Q: The target is a putative DNA-binding prophage protein from Enterobacterales: MSKLTKRMEKLALLAGGSFKTVHDRLRIAGRLSQHLHKLNIQIQDLQHLKSSHIESYVMTRREAGITPRTLQNEMAALRTILAKYGHQKFVQSERIRKKAYG

The starting antibody Fv, numbered sequentially along each chain, is: VH: EVQLVESGGGLVQPGGSLRLSCAASGYNINSLVSHWVRQAPGKGLEWVARVLFIDGDTSYNQKFKGRFTLSVDNSKNTAYLQMNSLRAEDTAVYYCARSFLKWWGQGTLVTVSS VL: DIQMTQSPSSLSASVGDRVTITCRSSQSIDDGNGYKELHWYQQKPGKAPKLLIYTVSNLESGVPSRFSGSGSGTDFTLTISSLQPEDFATYFCSQLYSTSWTFGQGTKVEIK

Here is the predicted structure of the unmutated complex.
């Protein structure tokens, strides 16, 4: 398990909420980590996460046919996880959508 | 910046099978999703299916009802389309594409004829 | 499936003409945030399609500014403000919103 994955899991737990909400955050964090690993993006600390990393994840999810509602839920979970570092702005749907296409 | 090359097309009799390949080179992959789109002679474009390089997950146009199967080989950055029980109406140029159909290969012709 | 219907199926035009091609979706393709996954492609004989315009109105890199896109609701338009010799081709719209992507039947732009 990568240091990035461990760090995101800790933040998902610390954000609190129902068991289902925390479980969903952990699943989404794991998927983001797997995505970055597949692209050989080896980040060990969340402070090094860039908006382009989130944009790449969102683009792959959309291209795979994930519904807009499901993706909005995933983005909300990512914003919650990233808020601890002030990085929630990386998960703005308007910006991600525009940059991803062009 | 990404170059896609299809191969494996040819002449096949009805009921036969073919395996198409789509190899990528000139690497800068912003998308881990590979698509197949086909075009019958003189006709429009038809989306066939897509596969994810991350985990091999697939989604198909229901028109093809289990006759076509996609897979990936990550070590070769290559996607495959296995076509079985081919029919005359499957005659088309088959394109692979990536990144919301921004990057396209040149296509490979499949002809299904007695 | 969301059906995409183009009009006209073909047209004849001269260099310098303004050309307008329409595309209609059978149902809404709005993602709930005002963006629509509606794209336009150009295809020349023997070649793969080439992306011209993405998300209704955004020009793809390297596409001349004489191409433009617009639309609202279920009606979308591709416009070529002054047709050039290299623009004689077939044009397709597509929706990439649903889980099964579809294309219009195409519009062939021919020399008059």

All structures and binding effects here are computed rather than measured, and may be mistaken.

What comes of R to E at VH position 50 with N to Y at VL position 33?

A: The pair is predicted to weaken binding greatly. VH R50 hydrogen-bonds to the backbone of target A64, while VL N33 only grazes the target. The candidate cannot be placed reliably, so repulsion between the new glutamate and target E63 is only a guess. The starting design remains the template.

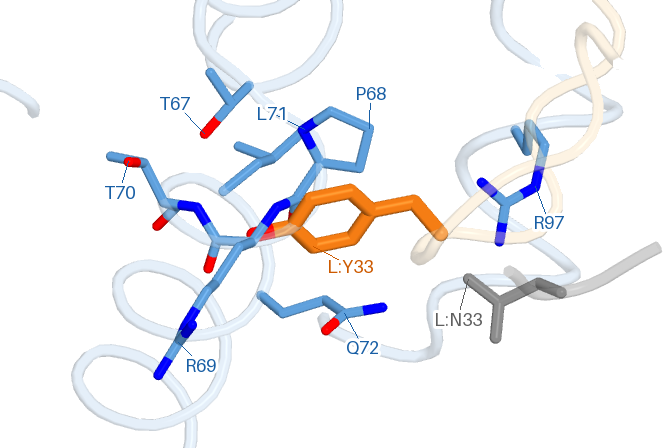
VL N to Y at position 33, overlaid on the earlier pose near target Q72 and R97, with the old side chain gray, the new orange and the target blue. Only one of the repeated predictions is pictured each time, with dashes for its possible hydrogen bonds; a bond that most other predictions lack is treated as absent in the text.

Q: And N to Y at VH position 30 with S to F at VH position 99?

A: This candidate is predicted to bind more tightly and becomes the template. VH N30 hardly reaches the target, whereas Y30 hydrogen-bonds to target E55 and lies against S56 and M59. VH F99 keeps serine's backbone bond to target E63 and adds packing on M59, A100 and Y101. Both rings plausibly help by covering the nonpolar methionine.

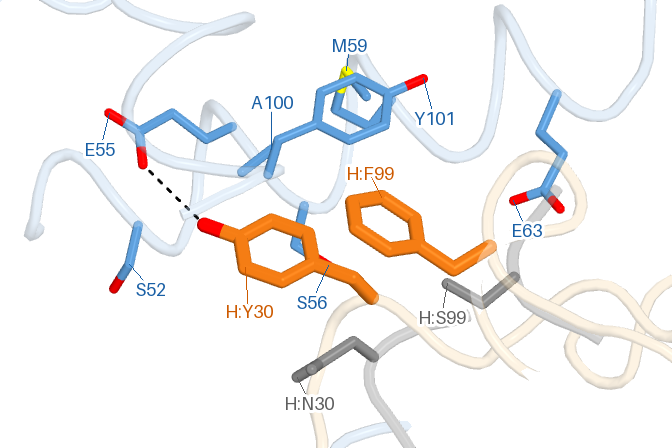
VH N to Y at position 30 and S to F at position 99, with target E55, M59 and Y101.

Q: What about L to P at VH position 32 and Y to N at VL position 35?

A: These swaps are predicted to be neutral, and the template stays. VH P32 retains leucine's contact with target L39 and adds T60. VL N35 gives up packing on target L71, S93 and R97 but hydrogen-bonds to Q92, perhaps an even trade.

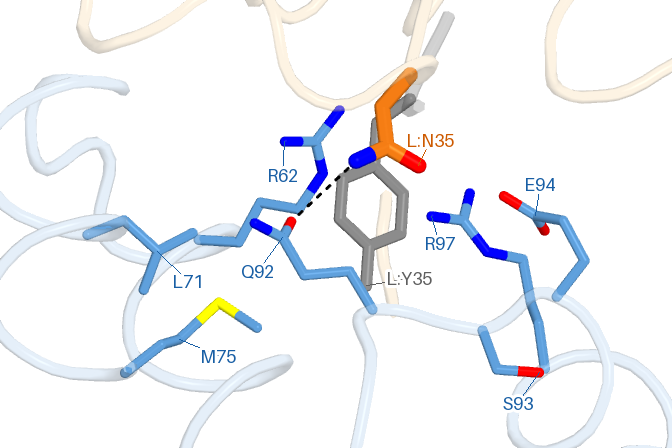
VL Y to N at position 35, near target L71, Q92 and R97.

Q: F to V at VH position 100, with Y to L at VL position 35?

A: They are predicted to be severely damaging. In the template, VH F100 contacts target M59, R62, E63 and Y101, and VL Y35 also meets target R62. Smaller side chains may leave gaps, but no dependable pose is available to show this.

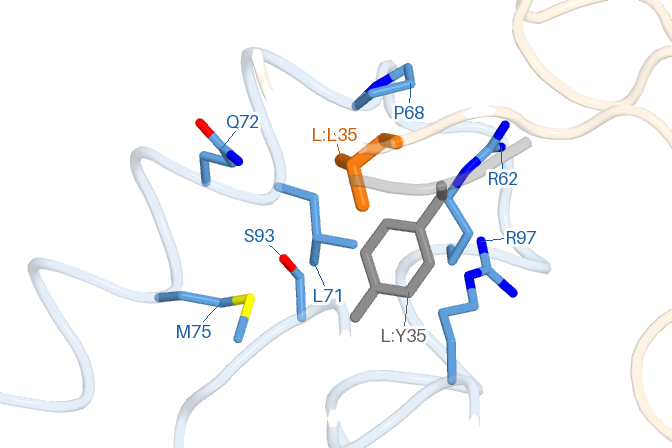
VL Y to L at position 35, near target R62, L71 and R97.

Q: How do E to Y at VL position 37 and S to P at VL position 100 fare?

A: They are predicted to boost binding, and both enter the template. VL E37 forms a salt bridge with target R62 and a hydrogen bond to Y101; the tyrosine instead packs against R62. VL L51 also gains contact with target Y101. VL position 100 makes no lasting contact either way, though proline might stiffen its loop. Either swap could be responsible.

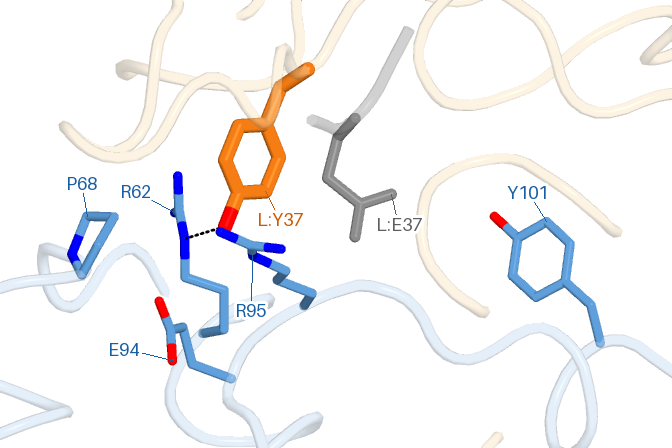
VL E to Y at position 37, with target R62 and Y101.

Q: Y to I at VH position 30, plus F to L at VH position 53?

A: This is predicted to diminish binding. VH I30 still touches target S56 but loses E55 and M59, suggesting it lacks tyrosine's reach. VH position 53 loses only a glancing contact with target K38.

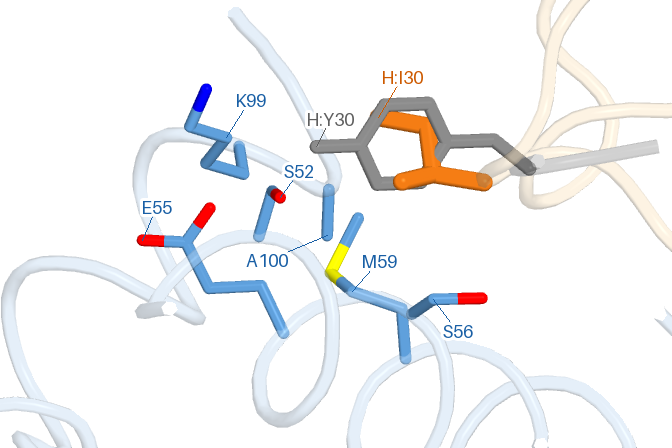
VH Y to I at position 30, beside target E55, S56 and M59.

Q: What of I to V at VH position 54 and L to R at VL position 96?

A: The combination is predicted to be advantageous and becomes the template. VH V54 keeps target H35 and K38 while releasing Q34. Where VL L96 merely brushes target R62, the arginine bonds to it through its own backbone and also hydrogen-bonds to the backbone of target Y101. Those bonds may explain the gain, although neither swap is tested alone.

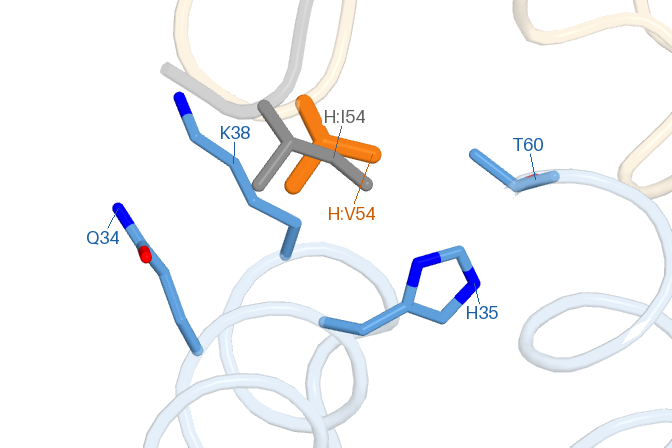
VH I to V at position 54, with target Q34, H35 and K38.

Q: Y to M at VH position 30, with W to K at VL position 101?

A: The candidate is predicted to bind far more weakly. VH M30 preserves much of the packing but lacks the hydroxyl that bonds to target E55. VL W101 rests against target E63, which lysine scarcely reaches, so an opposite charge seems a poor substitute for the ring.

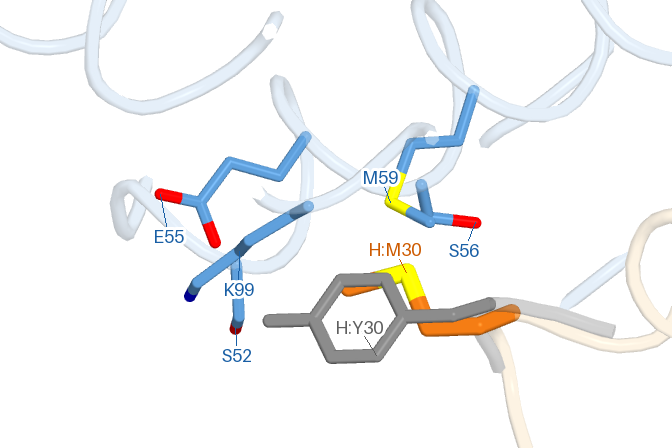
VH Y to M at position 30, beside target E55 and M59.

Q: And F to M at VH position 100 with Y to A at VL position 97?

A: These are predicted to be strongly deleterious. VH M100 keeps the backbone bond to target E63 but loses packing on R62 and A100. VL Y97 lies across target T67, P68 and R69 and hydrogen-bonds to R69; alanine is too short for either role.

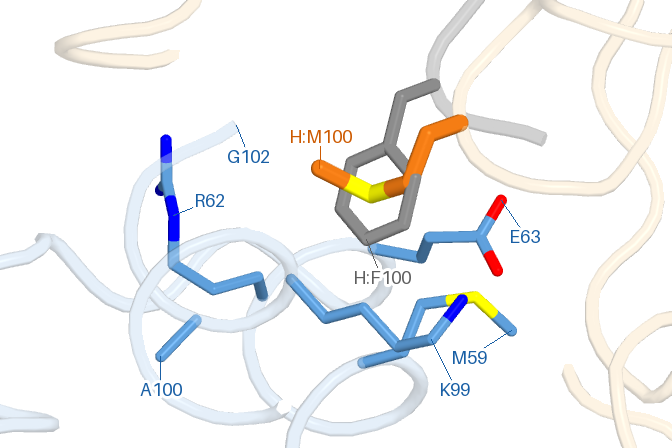
VH F to M at position 100, among target M59, R62 and E63.

Q: How about Y to W at VH position 30 and Y to N at VL position 97?

A: Together they are predicted to weaken binding. VH W30 still covers target E55, S56 and M59, but without tyrosine's hydrogen bond. VL N97 loses hold of target T67 through R69 altogether.

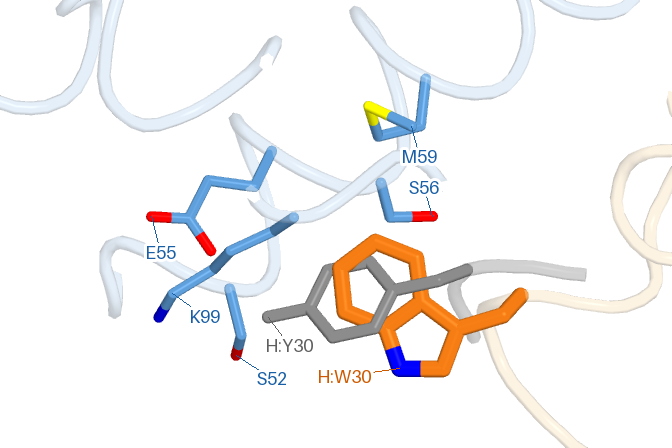
VH Y to W at position 30, with target E55, S56 and M59.

Q: Y to G at VH position 30, plus E to Q at VL position 60?

A: That is predicted to be damaging. Glycine removes the side chain spanning target S52 to M59, and neighbouring VH I29 loses contacts too, possibly because the loop loosens. VL Q60 only skims target Y101, where glutamate packs against it.

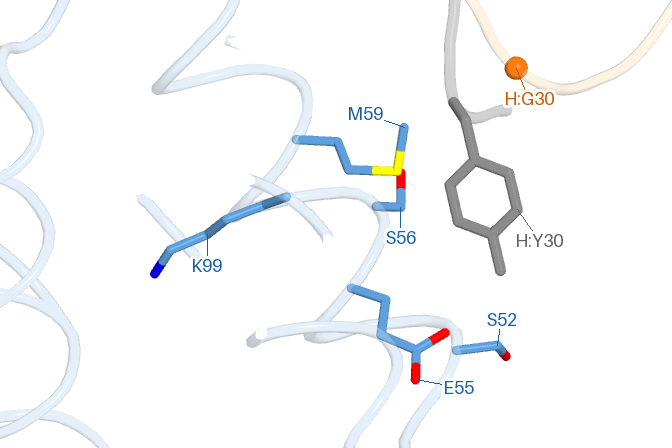
VH Y to G at position 30, facing target S52, E55 and M59.

Q: What happens with L to R at VH position 52 and Y to K at VL position 54?

A: The Fv is predicted to bind more weakly. Both positions keep their partners, target A64 and Y101 respectively. However, VH R52 brings positive charge close to target R61, and VL K54 offers no aromatic face; either could be costly.

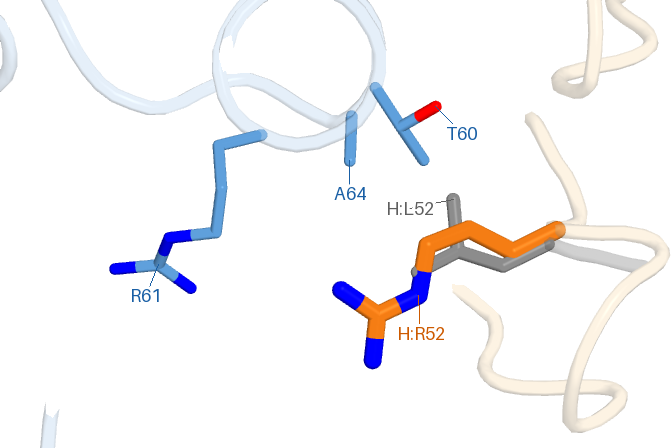
VH L to R at position 52, near target R61 and A64.

Q: Y to E at VH position 27, with L to I at VH position 101?

A: These swaps are predicted to diminish binding sharply. VH position 27 loses a faint contact with target L39, and position 101 gains one with target E63. Some packing disappears elsewhere, including VL Y97 against target R69, but the contacts do not explain so large an effect.

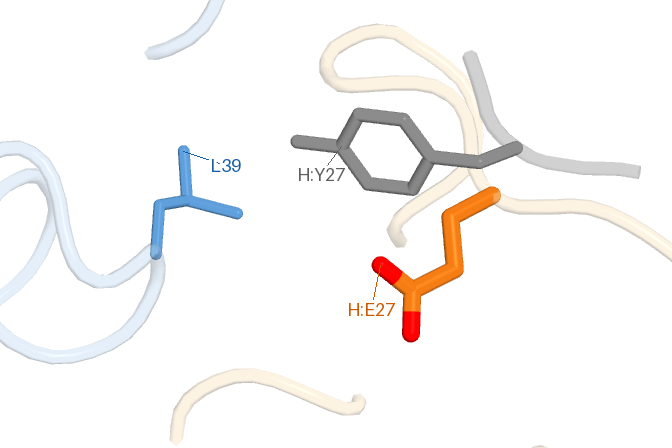
VH Y to E at position 27, with target L39.

Q: And E to I at VL position 60 with Y to P at VL position 97?

A: The pair is predicted to be deleterious. VL I60 maintains packing on target Y101, but VL P97 abandons target T67 through R69. Adjacent VL R96 loses its backbone bond to target R62, perhaps because proline reshapes the loop.

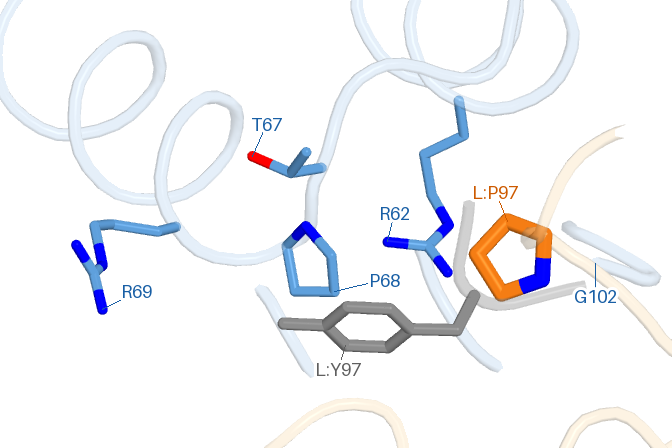
VL Y to P at position 97, near target T67, P68 and R69.

Q: F to Y at VH position 100, plus Y to V at VL position 97?

A: They are predicted to weaken binding substantially. VH Y100 keeps phenylalanine's contacts and adds hydrogen bonds to the backbone of target M59 and E63. Yet VL V97 hardly engages target T67 and P68 and loses R69, while VH Y30 loses its bond to target E55. The losses apparently outweigh the additions.

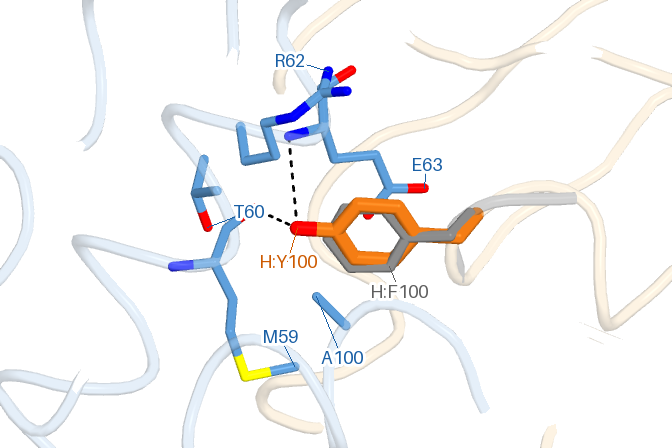
VH F to Y at position 100, among target M59, R62 and E63.

Q: What about H to Y at VH position 35 and Y to Q at VL position 35?

A: This is predicted to be highly damaging. VH H35 hydrogen-bonds to the side chain of target E63, whereas tyrosine bonds to its backbone, possibly leaving the carboxylate less well paired. VL Q35 loses the bond to target E94 and most contact with R97.

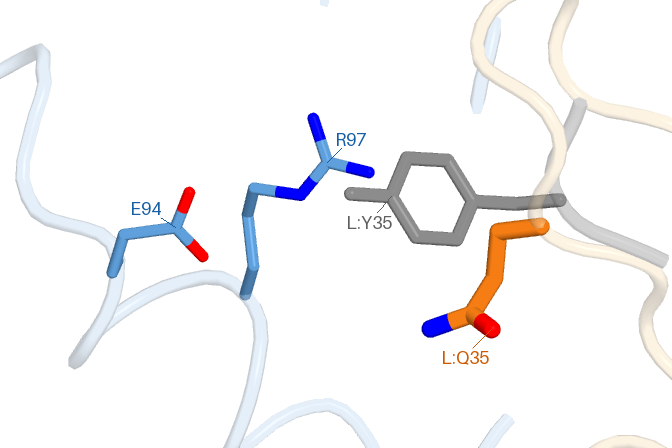
VL Y to Q at position 35, beside target E94 and R97.

Q: Y to N at VH position 30, with F to L at VH position 100?

A: The candidate is predicted to bind much more weakly. Restoring VH N30 forfeits the bond to target E55 and packing on M59, and VH I29 loses its hold on target S56. VH L100 keeps most of phenylalanine's partners, exchanging target A100 for G102, but may fit them less closely.

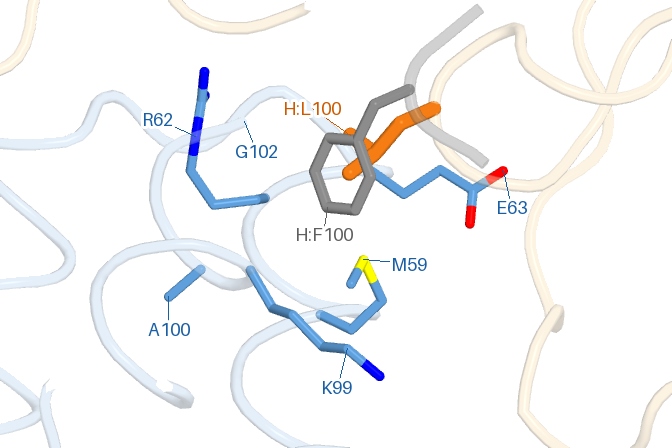
VH F to L at position 100, with target M59, E63, A100 and G102.

Q: Which design comes out best overall?

A: The template carrying VH Y30, V54 and F99 with VL Y37, R96 and P100, predicted to bind far more tightly than the start: VH: EVQLVESGGGLVQPGGSLRLSCAASGYNIYSLVSHWVRQAPGKGLEWVARVLFVDGDTSYNQKFKGRFTLSVDNSKNTAYLQMNSLRAEDTAVYYCARFFLKWWGQGTLVTVSS VL: DIQMTQSPSSLSASVGDRVTITCRSSQSIDDGNGYKYLHWYQQKPGKAPKLLIYTVSNLESGVPSRFSGSGSGTDFTLTISSLQPEDFATYFCSQRYSTPWTFGQGTKVEIK

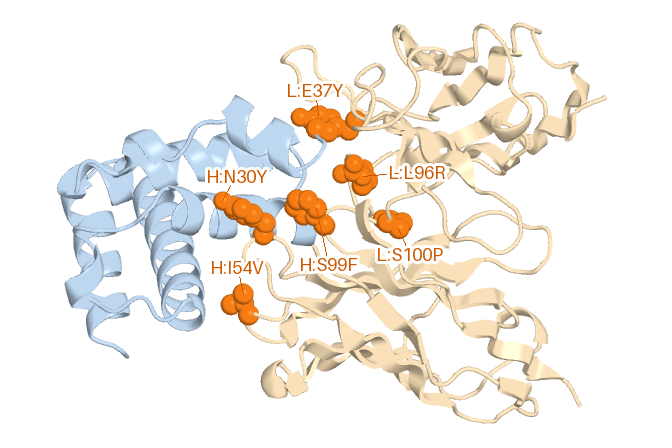
The whole final complex, target pale blue and binder pale orange, with side chains that differ from the start as orange spheres.

Q: What does this target want from a binder?

A: The predictions favor aromatic side chains along the target helix bearing E55, M59 and E63: tyrosine at VH 30, supplying both packing and a hydrogen bond, and phenylalanines at VH 99 and 100. They also favor keeping VH H35 and VL W101 against target E63, and VH R50 at the backbone of target A64.

In VL, the modelled preference is for tyrosines at 97, across target T67 through R69, and at 35 and 37, near target R97, with arginine at VL 96 reaching the backbone of target Y101.

The predictions argue against shrinking VH 30, VH 100 or VL 97, reversing the charge at VH 50, or placing a positive charge beside target R61. Because every candidate carries two swaps, each single-position preference remains an inference.